Researcher: The target is a protein required for attachment to host cells, from Desulfobulbaceae, possibly a single domain of it: MNIYLYAVNDTPRVEKLAASIGPIAGAQVIRLGEDFTFDRCHNRGMRNDDIFVLVLDGVAELKRFLNNKELLADFRLVILLADNSQQMAVQAHALMPRFISHLDRDIDEIICVFERMIRFCGRSER

The starting nanobody, numbered sequentially along its chain, is: QVQLQESGGGLVQAGGSLRLSCAASGSLSDPYQMGWYRQAPGKQREFVAISSSTYNLEAGSVKGRFTISRDNAKNTVYLQMNSLEPEDTAVYYCNVMDILGGYWGQGTQVTVSA

A model of the two together, with the target as the first chain:
């Protein structure tokens, strides 16, 4: 299982997030930047049980993913918003994320969500 | 394994009100969110409103007229729709999203006559 982490800006919180979720998964965290394309992600064999994390700084990035939302339908999508705009949160829900939050919230709460998502993938019978 | 039962749709005159409800049965895994999307004929399904454990949000096109609320004890989400306009005519779909997956209701028709 892979965790794809899209972030154009590598802030200290993004780096802390990446470092914290990798050990939980026992899987590779794959960093994606502004040069990301959906075709390039197929080099890693993206699968429907993989987690796709979008750290979005603004509406332009969100629109890029909104214009391709059918291609995201196969993933367990997590959206972390870098700003507190209510308008952006409303638009982000059009991507139907499994979890949406703000990047400035308690990181331990965000990590707890990842633990639950990962345990479900390996413990569906429970 | 989650089943959704929607109710409350129908025909109403412009300016009127309707209240949609959607009850989820089965096991939901925290965190989860419940909400509404709608699809008018010939258009793509669009977001209407969502309720999570920490917030409620309504789409800009319906803000101030539609209000989402949730009864966690009944695993039921409601959409109070006021000041309805003909442009609100659509099939309204309940959606529940948890860590296990996304679940959709069968849809309920809302028709707003001029």
């Amino acid at each position: 299982m892979n965790i794809y982490l899209y972030a154009v800006n590598d802030t200290p919180r993004v780096e802390k997030l990446a470092a914290s979720i990798g050990p939980i998964a026992g899987a590779q965290v794959i960093r994606l930047g502004e040069d990301f394309t959906f075709d390039r992600c197929h080099n890693r064999g993206m699968r429907n049980d993989d987690i796709f994390v979008l750290v979005l700084d603004g509406v332009a990035e969100l629109k890029r993913f909104l214009n391709n939302k059918e291609l995201l339908a196969d993933f367990r999508l997590v959206i972390l918003l870098a700003d507190n705009s209510q308008q952006m949160a409303v638009q982000a829900h059009a991507l139907m994320p499994r979890f949406i939050s703000h990047l400035d919230r308690d990181i331990d709460e965000i990590i707890c969500v990842f633990e639950r998502m990962i345990r479900f993938c390996g413990r569906s019978e429970r | 394994q989650v089943q959704l039962q929607e109710s409350g749709g129908g025909l109403v005159q412009a300016g009127g009100s309707l209240r949609l409800s959607c009850a989820a049965s089965g096991s939901l895994s925290d965190p989860y969110q419940m909400g509404w999307y709608r699809q008018a004929p010939g258009k793509q399904r669009e977001f209407v409103a969502i309720s999570s454990s920490t917030y409620n949000l309504e789409a800009g096109s319906v803000k101030g007229r539609f209000t989402i609320s949730r009864d966690n004890a009944k695993n039921t989400v409601y959409l109070q729709m006021n000041s309805l306009e003909p442009e609100d005519t659509a099939v309204y779909y309940c959606n529940v999203m948890d860590i296990l997956g996304g679940y959709w209701g069968q849809g309920t028709q809302v028709t707003v006559s001029a």

Modeller: Every structure and binding outcome here is a prediction, with no measurement behind it.

Researcher: Consider L57T, in the binder's CDR2. Does it raise, lower or preserve binding?

Modeller: It lowers predicted binding. L57 rests against Q86, A89 and V90 on a target helix, and with threonine the binder cannot be placed reliably. A shorter, more polar side chain probably covers that largely nonpolar patch less well. The starting design remains the current lead.

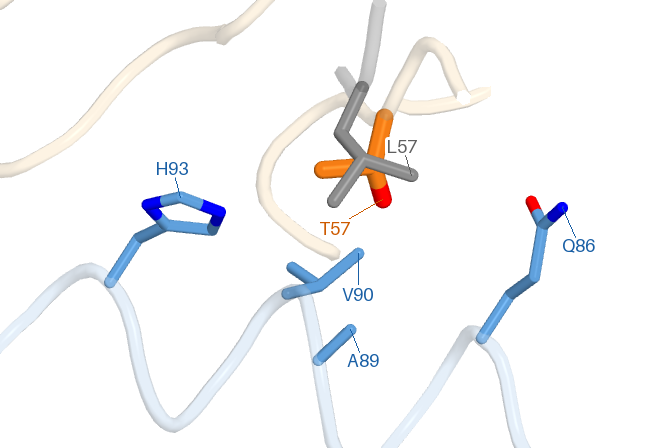
L57T beside target Q86, A89, V90 and H93, with the old side chain gray, the new one orange and target residues blue. The close-ups each come from a single predicted structure, whose polar contacts are dashed; the description keeps to bonds found in a majority of the models.

Researcher: How would Y55F/G102T, in CDR2 and CDR3, change engagement with the target?

Modeller: Modelled engagement weakens, so both are dropped. The binder's Y55 packs against target H93 and hydrogen-bonds to it, while G102 only grazes target R98. The variant has no dependable pose. Removing the tyrosine hydroxyl is a plausible cause, but so is stiffening CDR3 by replacing a glycine.

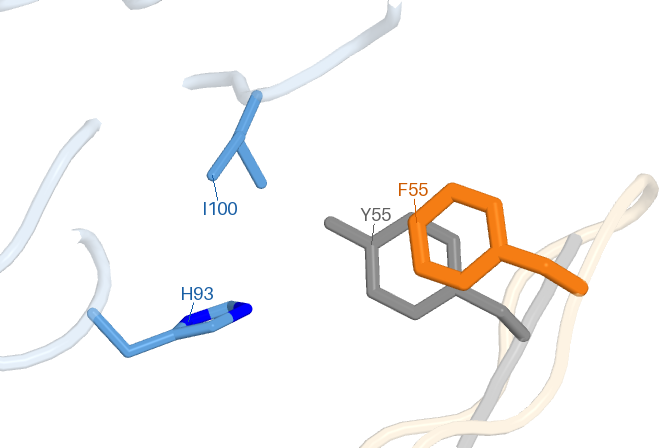
Y55F with target H93 and I100.

Researcher: Is Y55Q a gain or a loss?

Modeller: Seemingly neither; the prediction is a wash. Glutamine gives up the contacts with target H93 and hydrogen-bonds to target H102 instead. That suggests the ring is dispensable if a polar group finds a partner. The current lead keeps tyrosine.

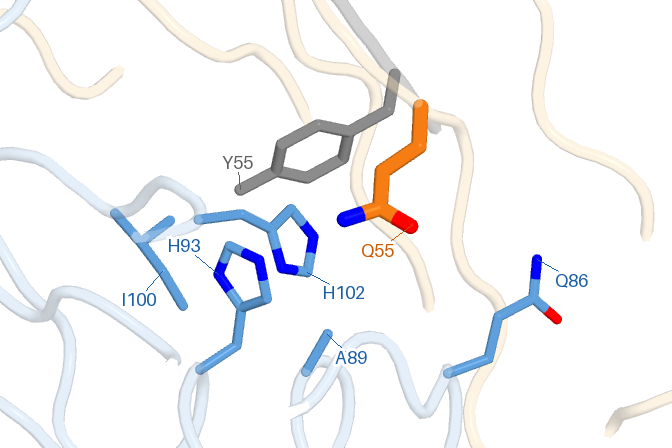
Y55Q among target Q86, A89, H93, I100 and H102.

Researcher: Does I99D/G102D, both in CDR3, improve binding?

Modeller: No, predicted binding is worse, and neither is kept. The binder's I99 lies against R116, M117 and F120 on a second target helix, and its backbone hydrogen-bonds to target R98. With the aspartates, no convincing complex emerges. Despite the nearby arginines, a charge probably suits the methionine and phenylalanine surface poorly, though losing G102 could also matter.

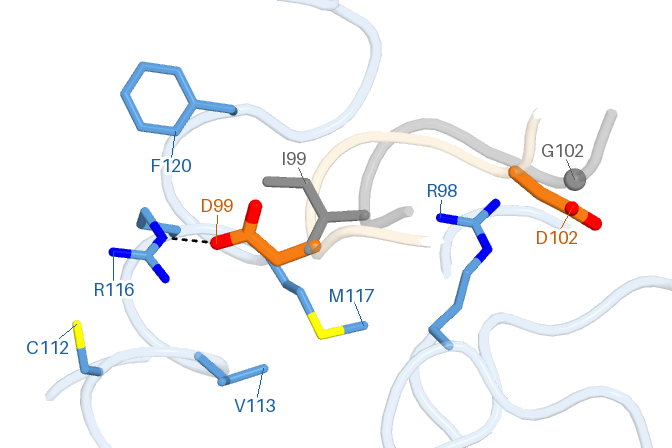
I99D/G102D with target R98, V113, R116, M117 and F120.

Researcher: Sort S53D, in CDR2: stronger binder, weaker binder or no change?

Modeller: Stronger binder, as predicted. Serine has no consistent partner, whereas aspartate forms a salt bridge with R105 in a target loop. Since this is the only substitution, the added charge pair is the likely reason. The variant becomes the current lead.

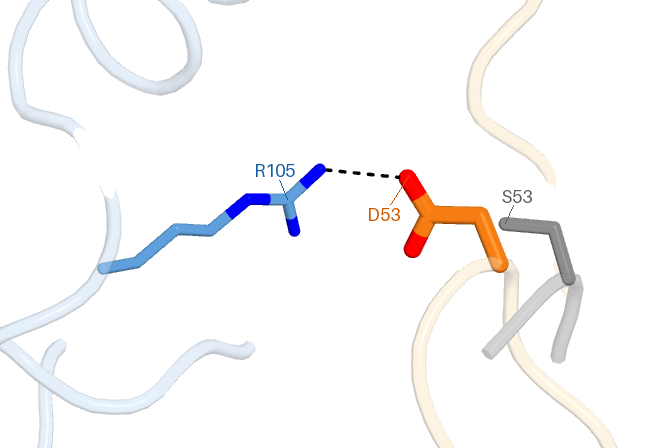
S53D and target R105.

Researcher: Consider Q33I/T54R, in CDR1 and CDR2. Does binding rise, fall or hold?

Modeller: It falls sharply in the prediction, and the pair is discarded. The binder's Q33 lightly touches target H93, P97 and I100, and T54 brushes target R105. The variant's placement is uncertain. Arginine might repel R105 or compete for D53, and isoleucine removes a polar group, but their effects cannot be separated.

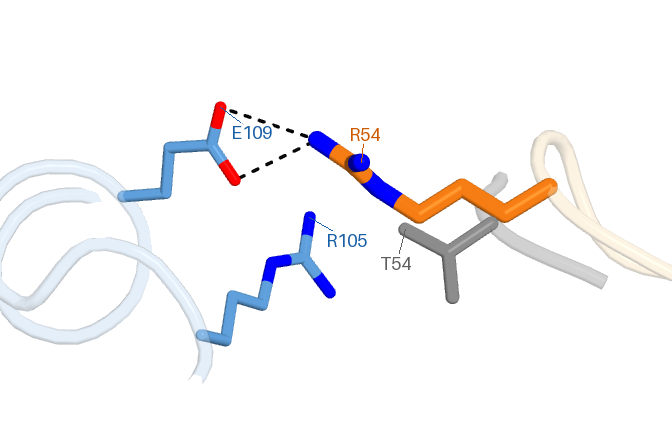
T54R near target R105 and E109.

Researcher: How would L57I/L100E, in CDR2 and CDR3, change engagement?

Modeller: It weakens predicted engagement. The binder's I57 retains target A89 and V90 but loses Q86, and E100 sits against target F120 as leucine does. Branching near the backbone may fit position 57 less well, as with threonine, or a charge may be unwelcome beside F120. Both leucines stay.

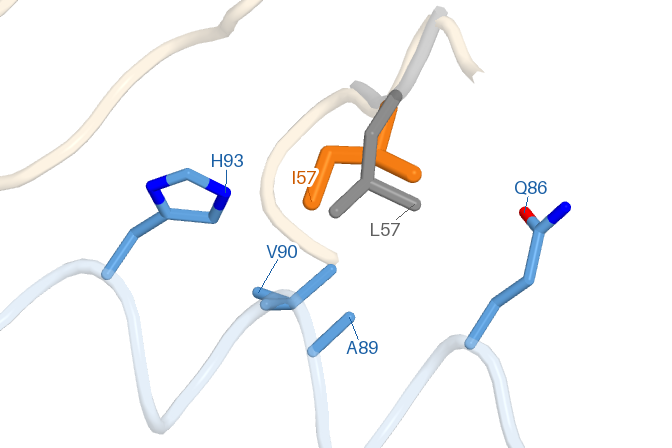
L57I with target Q86, A89, V90 and H93.

Researcher: Would you call S29Y/M97L, in CDR1 and CDR3, a gain or a loss?

Modeller: A loss, by the prediction, so neither carries forward. The binder's position 29 merely trades a glancing contact with target F120 for one with R116. Its M97 packs against target M96 and R98, whereas leucine only skims P97, R98 and I100. The backbone hydrogen bond from binder I99 also disappears. Branched leucine may fit this loop less well than flexible methionine, although the tyrosine could share the blame.

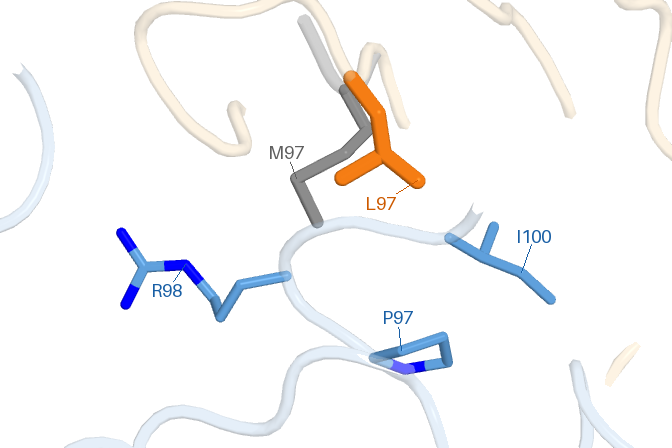
M97L near target P97, R98 and I100, with the old binder laid onto the new pose.

Researcher: Does Y55F/D98I, in CDR2 and CDR3, improve binding?

Modeller: No, predicted binding is far worse, with no trustworthy pose, and both are rejected. Phenylalanine again cannot make the binder's Y55 hydrogen bond to target H93. The binder's D98 has only slight contact with target R98, but its charge may still attract that arginine or help shape CDR3.

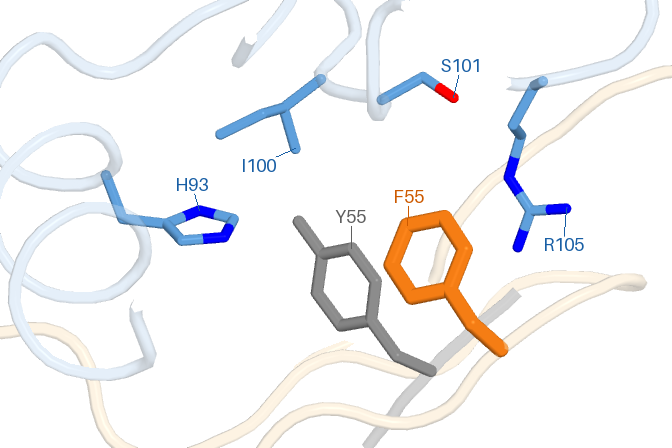
Y55F with target H93, I100, S101 and R105.

Researcher: Where does P31G/I50V, in CDR1 and CDR2, belong: stronger, weaker or unchanged?

Modeller: With the weaker binders, as modelled. The binder's P31 nestles against target F99 and V113, and I50 against target H93. The variant does not settle into a clear position. Both substitutions remove nonpolar surface, and glycine probably loosens CDR1 too. The current lead stands.

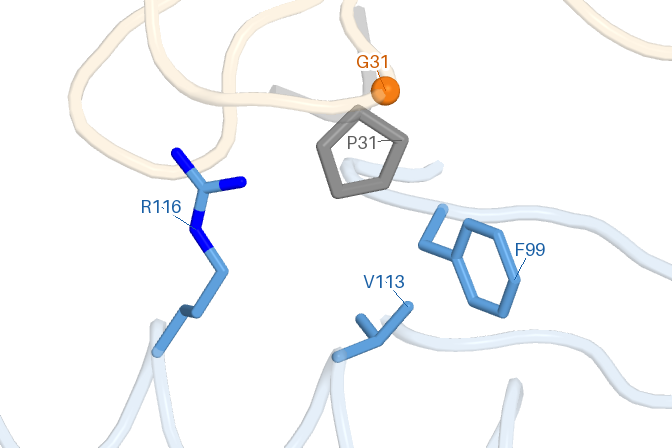
P31G with target F99, V113 and R116, the variant laid onto the earlier design's pose.

Researcher: Consider D30W/L100Q, in CDR1 and CDR3. Does it raise, lower or preserve binding?

Modeller: It raises predicted binding and becomes the current lead. The binder's D30 hardly reaches target R116, but tryptophan packs against V113 and R116, and its backbone hydrogen-bonds to R116. Binder Q100 shifts from target F120 to C121 and makes a backbone hydrogen bond to target R98. The binder's M97 also gains packing against target P97. A broad ring plausibly suits the valine and the arginine's long stem, but either substitution could supply the gain.

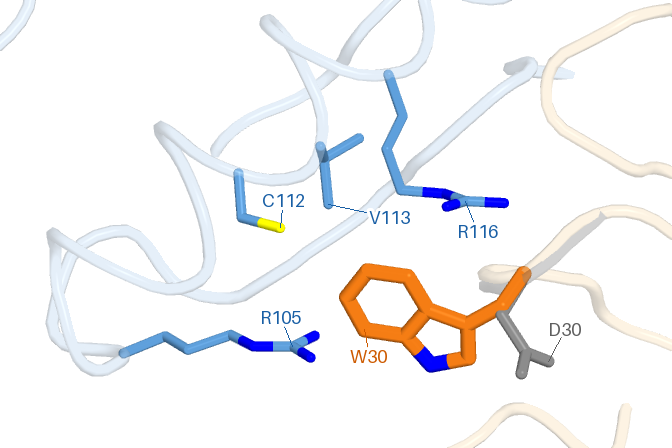
D30W among target R105, C112, V113 and R116.

Researcher: How would P31R, in CDR1, change engagement?

Modeller: It greatly weakens computed engagement, leaving no credible pose, so proline stays. A long, charged side chain replaces a compact ring against target F99 and V113. Together with the glycine variant, this suggests the site favors proline's nonpolar shape, its rigidity or both.

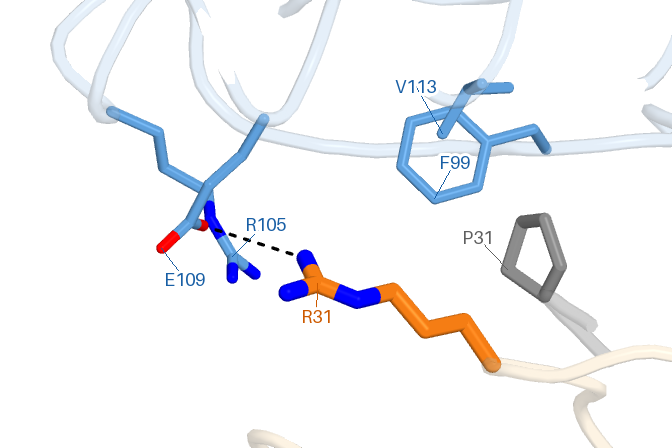
P31R with target F99, R105, E109 and V113.

Researcher: Is I50N/M97Q, in CDR2 and CDR3, a gain or a loss?

Modeller: A predicted gain, and both join the current lead. The binder's N50 packs against target H93 much as isoleucine does. Q97 gives up packing on target P97 but stays against R98 and adds a hydrogen bond to it. Elsewhere, binder Q33 bonds to the backbone of target P97, and Y55 packs against target A89. The backbone bond from binder I99 is lost, so it appears dispensable. Glutamine, unbranched near the backbone like methionine but polar, may suit this loop, though asparagine could contribute too.

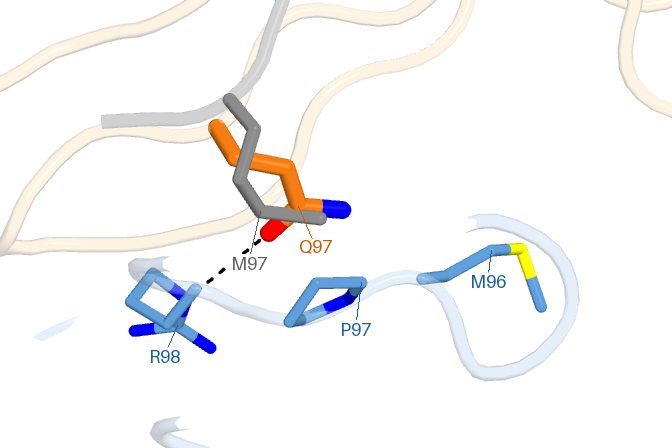
M97Q beside target M96, P97 and R98.

Researcher: Does T54N/G101E, in CDR2 and CDR3, improve binding?

Modeller: No, it is roughly neutral in the prediction and is not kept. In the current lead, binder T54 packs against target H102 and hydrogen-bonds to R105. Asparagine retains only the bond, and binder Y55 loses target A89. Glutamate, like the glycine it replaces, just brushes target R98, forming no salt bridge.

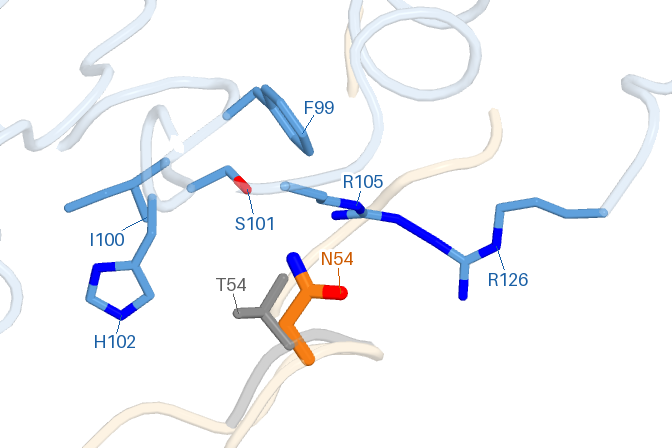
T54N with target S101, H102 and R105.

Researcher: Sort T54P/Y55L, both in CDR2: stronger, weaker or no change?

Modeller: Much weaker, as predicted, and both are dropped. Neither new residue holds a steady contact, so the binder's position 54 loses target H102 and R105, and position 55 loses target A89 and H93. Proline may distort the loop, while leucine, like phenylalanine, offers no side-chain hydrogen bond.

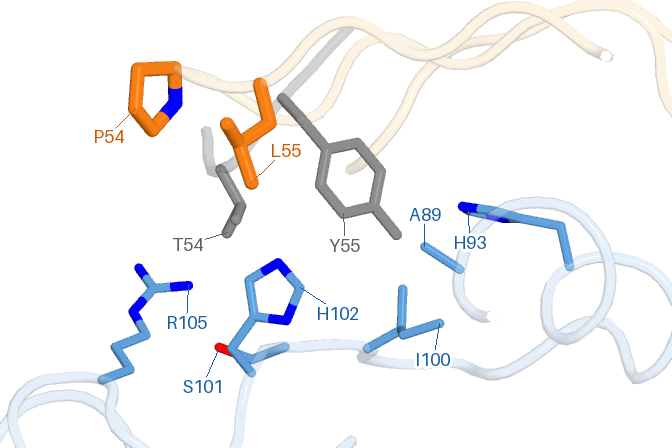
T54P/Y55L with target A89, H93, H102 and R105.

Researcher: Consider N50F/I99V, in CDR2 and CDR3. Does binding rise, fall or hold?

Modeller: Predicted binding falls, so the current lead is unchanged. The binder's F50 still meets target H93, and V99 keeps target R116 and M117 while adding F120. Binder W30 gains target C112, Q33 switches its bond from the backbone of target P97 to that of I100, and Y55 loses target A89. These contacts do not clearly explain the decline.

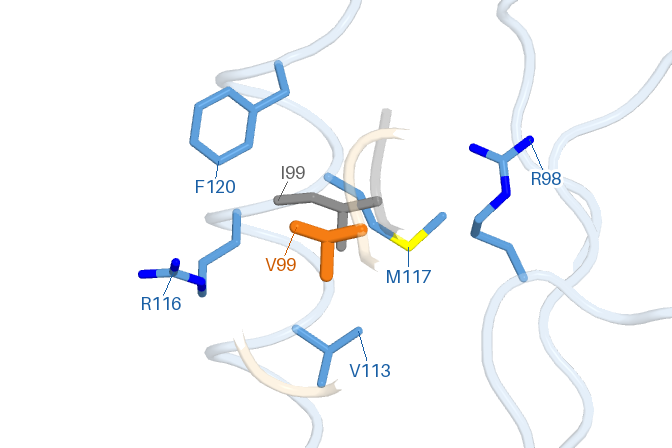
I99V with target R98, V113, R116, M117 and F120.

Researcher: How would S52T/T54I, both in CDR2, change engagement?

Modeller: It strengthens predicted engagement, and both are adopted. The binder's S52 has no regular contact, while threonine lightly touches target H93 and I100. Binder I54 gives up the hydrogen bond to target R105 but packs along the strand at S101 as well as H102. Binder Q33 adds a bond to the backbone of target R98, and Y55 loses target A89. Better packing along the strand may outweigh the lost bond, but neither substitution is tested alone.

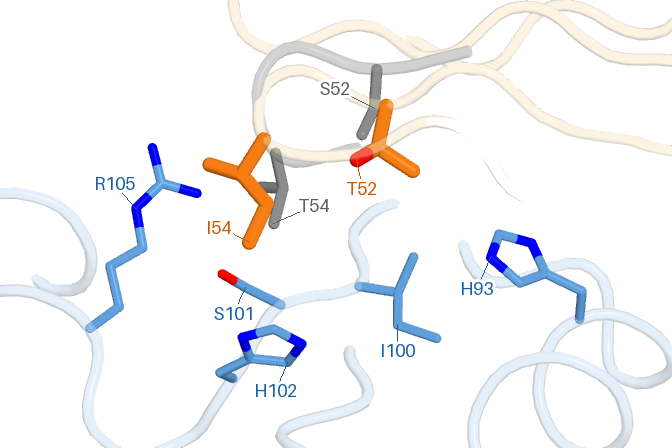
S52T/T54I with target H93, I100, S101, H102 and R105.

Researcher: Which design is best overall?

Modeller: That last one, carrying D30W/I50N/S52T/S53D/T54I/M97Q/L100Q. It is predicted to bind far better than the start, with a confidently modelled interface: QVQLQESGGGLVQAGGSLRLSCAASGSLSWPYQMGWYRQAPGKQREFVANSTDIYNLEAGSVKGRFTISRDNAKNTVYLQMNSLEPEDTAVYYCNVQDIQGGYWGQGTQVTVSA

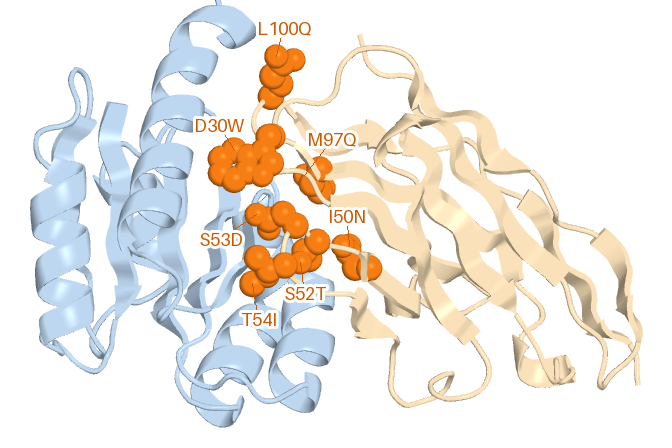
The final complex, with the target pale blue, the binder pale orange and side chains that differ from the start as orange spheres.

Researcher: What does this target want from a binder?

Modeller: The predictions favor nonpolar packing on two helices, with polar partners for the loops. Around the target helix bearing V113 to F120, that means a broad ring at binder position 30, proline at 31 and isoleucine at 99, with neutral Q100 against F120. Along the helix from Q86 to H93, they favor leucine at binder 57, a hydrogen-bonding side chain at 55 and modestly sized asparagine at 50. The binder's framework residues Y37, F47, K63 and W104 also contact this helix or nearby M96, but are never varied.

For the loops, the favored partners are binder Q33 and Q97 against target P97 and R98, and aspartate at binder 53 against target R105. Beside it, I54 covers the target strand. D53 is the only gain traced to a single substitution; the others come in pairs.

The predictions argue against arginine at binder 31 and threonine at 57. Less certainly, because they come with other changes, they disfavor glycine at 31, arginine or proline at 54, phenylalanine or leucine at 55, leucine at 97, isoleucine at 98, and acidic side chains at 99 or 100.